Substitutions in a minibinder against a Thioalkalivibrio ThiJ/PfpI domain protein

A glutamate on one of the target's helices stands out at this site, with small nonpolar residues on one side of it and a pair of aspartates on the other. The target is a ThiJ/PfpI domain protein from Thioalkalivibrio, and the binder is a 64-residue minibinder.

Target sequence: MSKTILMVVTSHGEIGDGHATGVWFDEFSVPYDRFRKAGFEIKVASPRGGPVPLDPKSLESNHPGPAAVAAQEALDDTIHLDEGMHHDAYAAIFFPGGHGTMFDLPENPHVQRLVAEFLENDKVVGAVCHGPACLVGAMLKDGSPAVKGRKVAAFTNSEEKAVQLDQAVPFLLQDRLAELGGEVETAEDWADHVVVDGKLVTGQNPQSSKSVADAIVRLLREAG

Starting binder: RRLTKEERLVRALLRYVKRRNPALYRRLARLSPRKIAEFYERFVLEYDDADEFEEAIEEYIREN

Modelled complex:
């Protein structure tokens, strides 16, 4: 059984007319540290590879300890996500959020393939906030949407309106997941909220990052 | 051009220290990039507590 977790982050750093976005730092750094402390090795990839954009607002409210230094260094040199990556090399795949994910993850053919592969091979798929955008374009071998019939959490329409980006994103994530047959379970804005449906583990927002990571670690320990 | 591993480690550590402790940053930044990267490689994952981490940086500066 692999002891490596693949974390996939957005390469996309701008919404519309110059609104800076990117990876929501805590949604990467907190799970990164939780997985490392649980004994997992971590590989970090992105659609373009190399350094990835960080949402500047995710750094303003953050009080990182020294473990965040290592997390930021990892984001400065991500692996280019490509056809050579397969489910059998990893224990789990995890998608941190940030609004950038809405613009690159849904249509990335490697994201689509990996999500389907992990789910079809009974492996853990995790995502938080906008990270569930990774489910949007993924199709199983039978031609059905990967999210169909599955319970998930994701950044809600209410939260998107609260941050005033509901008109700037290409679609509302909650609505799109529901249209694809996902059973989106919502909590109040900014509540720590995680939905576990078999091997699919999703969290609603940045506040859910630790709980999502801990749920993933628990699932991986139970399998081993 | 893409940063070397040494440059990435130095950049990450200096940005962190600059935000938390500008006086310590100015002293740390006087060390060579190689020495700063060596501190990173030996110690960054050895600490959870920011104050203990900064004390380790102080000790390293005194020794180098």
């Amino acid at each position: 059984m692999s002891k490596t977790i693949l974390m996939v982050v957005t390469s996309h750093g701008e919404i519309g007319d110059g609104h800076a976005t990117g990876v929501w730092f805590d949604e990467f750094s907190v799970p990164y540290d939780r997985f490392r402390k649980a004994g997992f090795e971590i590989k970090v990839a992105s659609p373009r590879g190399g350094p990835v954009p960080l949402d500047p607002k995710s750094l303003e409210s953050n009080h990182p300890g020294p473990a965040a230094v290592a997390a930021q260094e990892a984001l400065d040199d991500t692996i280019h996500l490509d056809e050579g990556m397969h489910h059998d090399a990893y224990a789990a795949i995890f998608f941190p959020g940030g609004h950038g994910t809405m613009f690159d993850l849904p249509e990335n053919p490697h994201v689509q393939r990996l999500v389907a592969e992990f789910l079809e091979n009974d492996k853990v798929v995790g995502a938080v906030c906008h990270g569930p955008a990774c489910l949007v374009g993924a199709m199983l071998k039978d031609g059905s949407p990967a999210v169909k019939g599955r319970k998930v959490a994701a950044f809600t329409n209410s939260e998107e309106k609260a941050v005033q980006l509901d008109q700037a994103v290409p679609f509302l994530l909650q609505d799109r997941l529901a249209e694809l047959g996902g059973e989106v379970e919502t909590a109040e804005d900014w509540a720590d909220h995680v939905v576990v449906d078999g091997k699919l583990v999703t969290g609603q927002n940045p506040q859910s990052s630790k709980s999502v990571a801990d749920a993933i670690v628990r699932l991986l320990r139970e399998a081993g | 051009r893409r940063l070397t591993k040494e440059e990435r480690l130095v950049r990450a550590l200096l940005r962190y220290v600059k935000r938390r402790n500008p006086a310590l940053y100015r002293r740390l930044a006087r060390l060579s990039p190689r020495k700063i990267a060596e501190f990173y490689e030996r110690f960054v994952l050895e600490y959870d507590d920011a104050d203990e981490f900064e004390e380790a940086i102080e000790e390293y500066i005194r020794e180098n």

That glutamate is E73. The binder's first helix lies across it, running from target D77 and D76 past V69 to a loop around P64, while a binder loop faces target R36 and K37. Every structure and binding effect described here is computed, not measured. Each variant makes one substitution in the running best, which at first is the starting binder.

1. Carrying L13M, the binder is probably much weaker than the running best. L13, in the first helix, only grazes target V69, and with the longer, more flexible methionine the complex cannot be modelled reliably. So marginal a contact does not explain so large a loss.

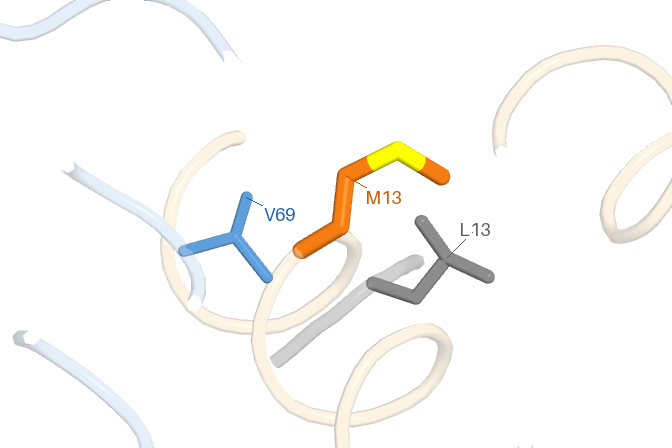
L13M near target V69, with the old side chain gray, the new one orange and target residues blue. In every panel, a dashed line is a polar contact in that particular model; the description keeps to bonds found in a majority of the models.

2. The D48V substitution severely compromises predicted affinity. D48, in the binder loop, forms a salt bridge with target K37, although it also lies near the like-charged target D33. Valine cannot pair with lysine, and no dependable binding arrangement emerges, suggesting that the attraction matters more than the repulsion.

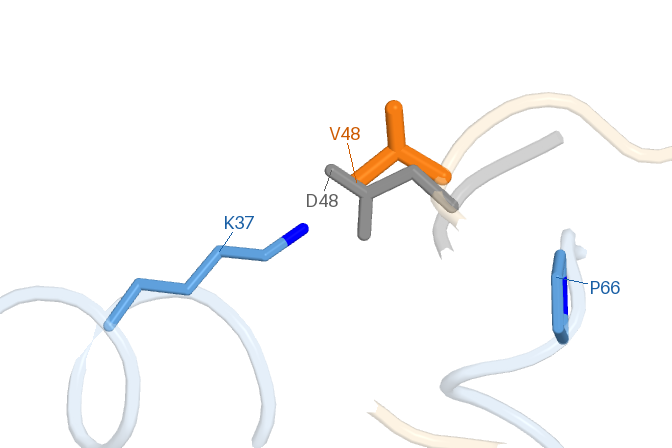
D48V with target K37 and P66.

3. Predicted affinity after F53Y is sharply reduced. F53, in the binder's fourth helix, rests against target P66, a typical pairing of an aromatic ring with proline. Tyrosine adds only a hydroxyl, yet the binder's placement becomes uncertain. There may be no room or polar partner for that group.

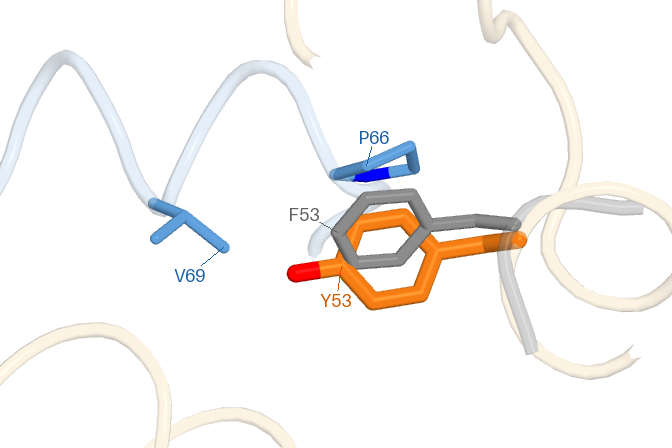
F53Y, laid onto the earlier design's pose, with target P66 and V69.

4. The binder bearing R20Y far outperforms the running best in predicted binding. R20, in the first helix, has no lasting contact with the target, whereas tyrosine lies against target H63 and P64. Binder A50 and E54 also reach H63, by packing and hydrogen bonding respectively, and binder R15 gains a hydrogen bond to target Q72. The ring plausibly gives this loop a flat surface to settle against. R20Y is carried forward.

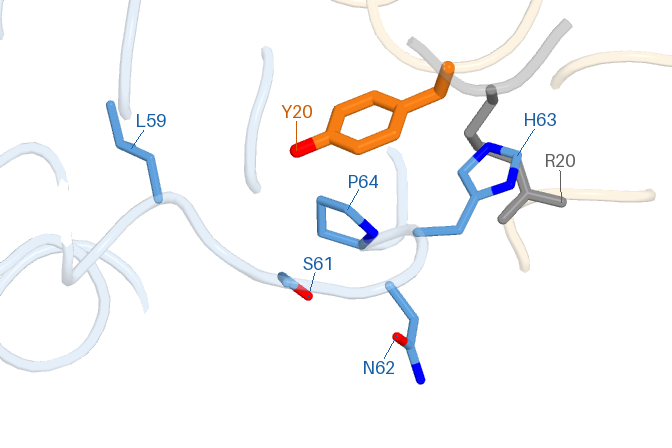
R20Y beside the target stretch that includes N62, H63 and P64.

5. As modelled, the Y20I variant looks like a worse binder than the running best. Isoleucine does not maintain the contacts with target H63 and P64, and binder A50 and E54 lose H63 too, although binder Y16 picks up target P66. Hydrophobicity alone seems insufficient here without the reach and flat face of a ring.

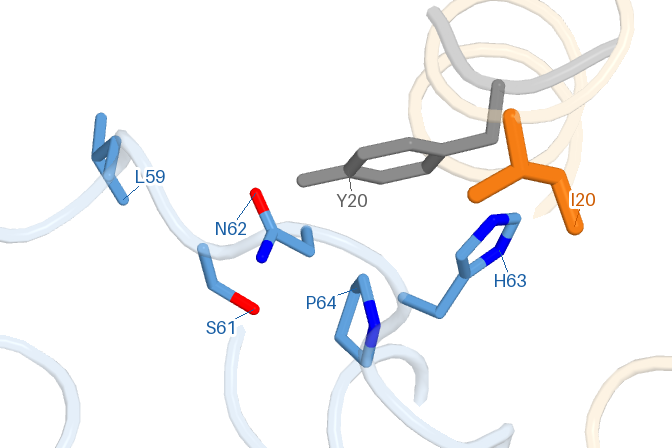
Y20I with target N62, H63 and P64.

6. With V44F, predicted binding goes down. V44, in the binder loop, sits against target V69, while phenylalanine meets target R36, P66, A67 and A70 instead. Binder R8 and A12 gain packing, but R15 loses its hydrogen bond to target Q72 and binder Y40 leaves target E73. The bulky ring probably shifts the interface, so touching more residues need not mean fitting better.

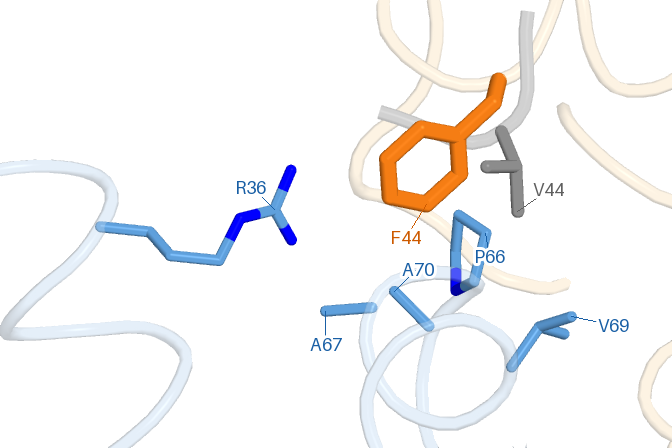
V44F among target R36, P66, A67, V69 and A70.

7. Carrying R19L, the binder is probably no different in affinity from the running best. R19, in the first helix, leans on target L59 and hydrogen-bonds to its backbone. Leucine merely brushes L59, while binder R11 gains a salt bridge with target D76. Either the lost bond is worth little or the new bridge offsets it. R19 stays.

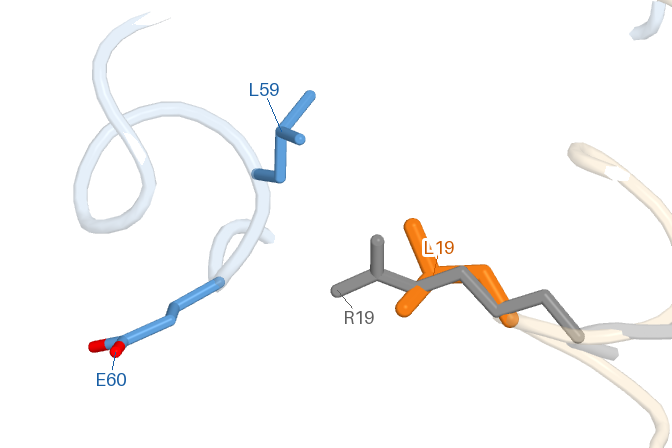
R19L with target L59 and E60.

8. The D48H substitution badly compromises computed affinity. The salt bridge with target K37 gives way to glancing contacts with K37, G65 and P66. Histidine is polar but, like valine, lacks a negative charge, so both results point to a need for the carboxylate.

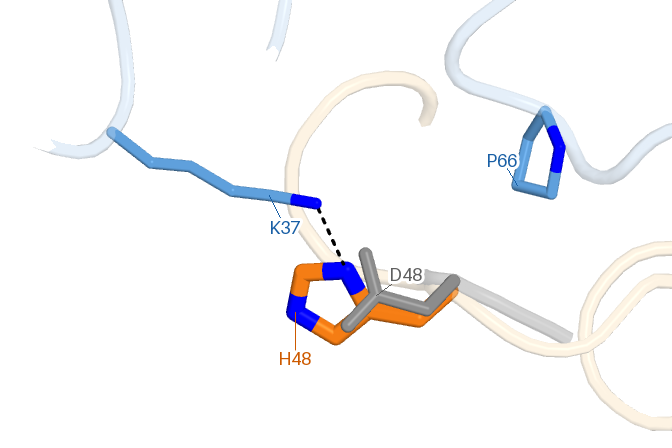
D48H with target K37 and P66.

9. Expected affinity after A12Y is greatly reduced. A12, in the first helix, sits against target E73. Tyrosine keeps that contact and adds packing and a hydrogen bond with target D76, while binder Y40 gains a hydrogen bond to E73. However, binder R8 loses its packing against target D77, L13 leaves target V69, and R15 loses its bond to target Q72. A large side chain here likely wedges the helices apart.

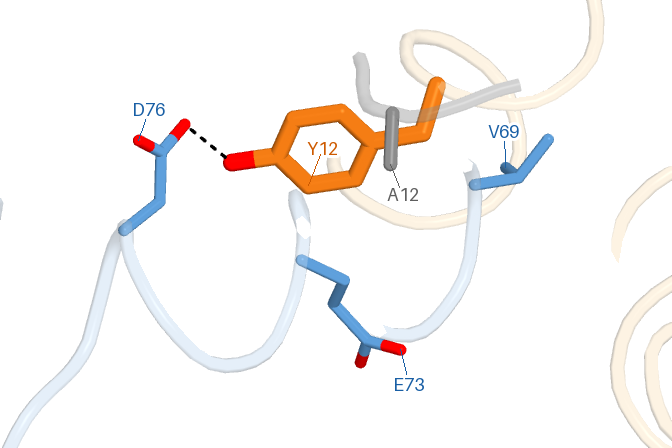
A12Y with target V69, E73 and D76.

10. The binder bearing L45Y is predicted to outperform the running best. L45, in the binder loop, contacts target R36, and tyrosine retains this while extending to target A70. Aromatic faces pair well with arginine, which may account for the gain. L45Y joins R20Y in the running best.

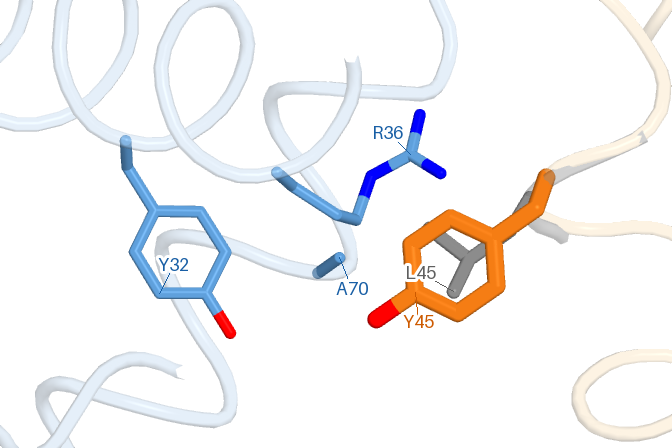
L45Y with target Y32, R36 and A70.

11. The L9M variant looks, by computation, like a better binder than the running best. L9, in the first helix, presses against target E73, whereas methionine makes only light contact and binder K5 gains a salt bridge with that glutamate. The unbranched side chain may leave room for the lysine, though this is an indirect explanation. L9M is kept.

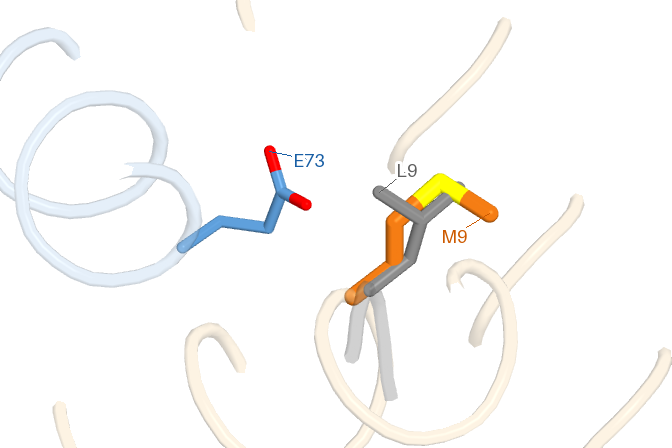
L9M beside target E73.

12. With Y45H, predicted binding stays about where it is. Histidine gives up target A70 but still lies against target R36 and adds a hydrogen bond to it, while binder D48 comes close to target D33. A ring against the arginine appears to be the useful shared feature. Y45 is retained.

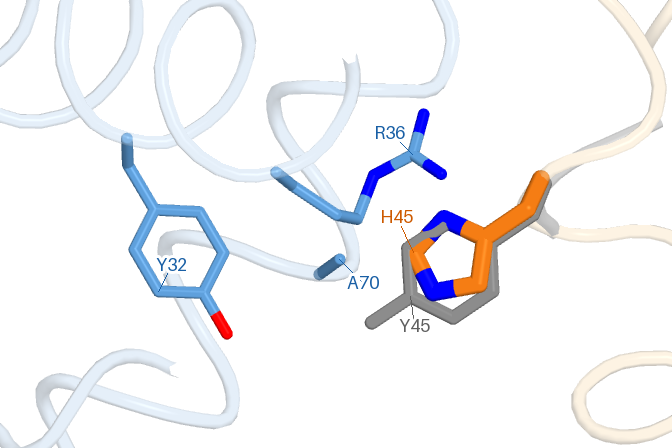
Y45H with target Y32, R36 and A70.

13. Carrying R8H, the binder is probably weaker than the running best. R8, in the first helix, lies along target E73, D76 and D77, forming salt bridges with E73 and D77. The shorter, largely neutral histidine still touches the aspartates but loses the bridges. New contacts from binder R15 to target Q72 and binder Y40 to E73 apparently cannot replace that charge pairing.

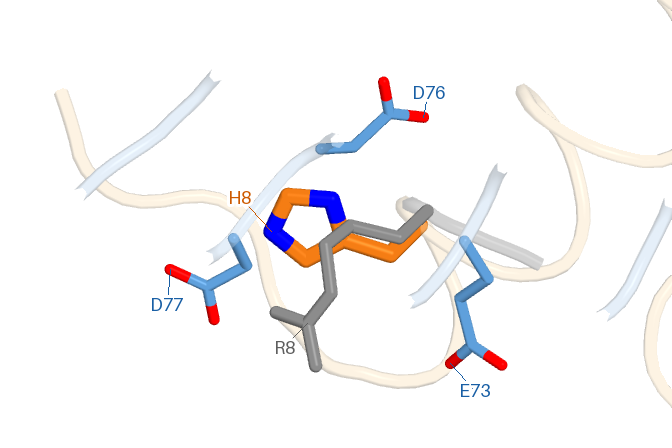
R8H facing target E73, D76 and D77.

14. The L13M substitution, made now alongside R20Y, L45Y and L9M, spares predicted affinity. Leucine and methionine both rest against target V69, and binder Y40 gains packing with target A70 and a hydrogen bond to target E73. The contrast with variant 1 shows that an effect can depend on the surrounding design: perhaps the improved interface tolerates a disturbance that the original cannot. L13 stays.

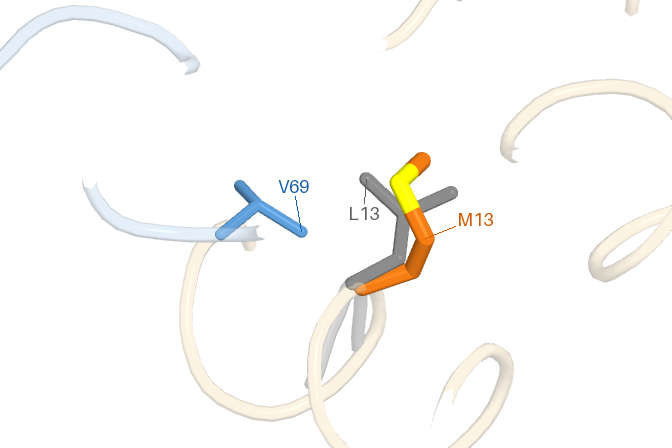
L13M beside target V69.

15. Computed affinity after R11K is essentially unchanged. In the running best, R11 of the first helix forms a salt bridge with target D76, which lysine only just reaches. The positive charge is preserved, and this particular bridge seems dispensable. R11 is retained.

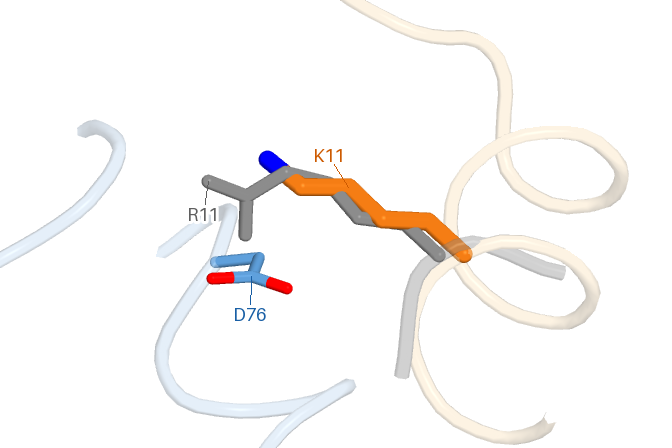
R11K near target D76.

16. The binder bearing L13F falls far short of the running best in predicted binding. Phenylalanine still meets target V69, and binder M9, R15 and V44 gain packing. But binder R8 no longer lies snugly against target E73 and D76, and binder Y40 loses its packing with E73. The rigid ring probably displaces its neighbours in a way that methionine, in this same design, does not.

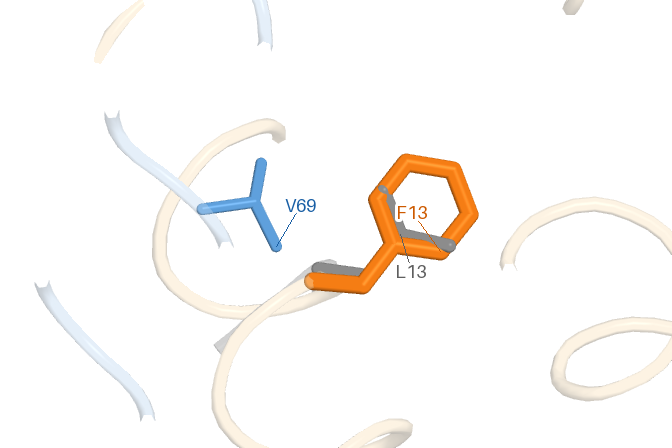
L13F beside target V69.

17. In the prediction, the Y45D variant looks like a worse binder than the running best. Aspartate forms a salt bridge with target R36 but gives up the packing against R36 and A70. Since tyrosine and histidine both serve well, covering this arginine with a ring seems more valuable than matching its charge.

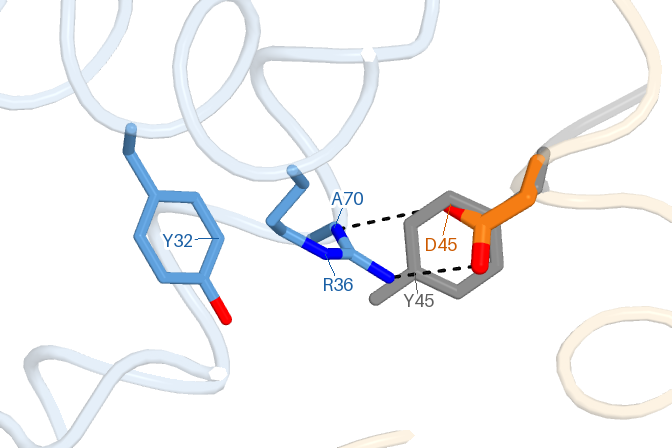
Y45D with target Y32, R36 and A70.

The best design overall carries L9M, R20Y and L45Y. It is predicted to bind far better than the starting binder, and its interface is modelled with confidence.

Final binder: RRLTKEERMVRALLRYVKRYNPALYRRLARLSPRKIAEFYERFVYEYDDADEFEEAIEEYIREN

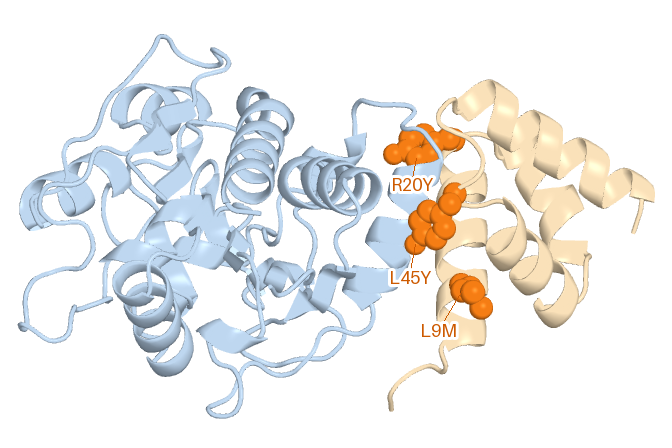
The whole final complex, with the target pale blue, the binder pale orange and the side chains that differ from the start as orange spheres.

For the target's acidic patch of E73, D76 and D77, the predictions favor long, positively charged side chains, notably arginine at binder position 8. Methionine is preferred to leucine at position 9, possibly because it lets binder K5 join in. The target's basic residues call for different partners: an aspartate at binder position 48 for K37, but a tyrosine or histidine ring at position 45 for R36. The target loop at H63 and P64 is best served by tyrosine at binder position 20, and target P66 by phenylalanine at position 53.

Around target V69 and E73, the predictions favor modest side chains: alanine at binder position 12, leucine at 13 and valine at 44. They argue against aromatic bulk at these positions, a hydroxyl on the ring at 53, and loss of the charge at 8 or 48. Binder positions 11 and 19 appear more forgiving. Throughout, a new hydrogen bond or salt bridge is no guarantee of better predicted binding when it comes at the expense of the packing around it.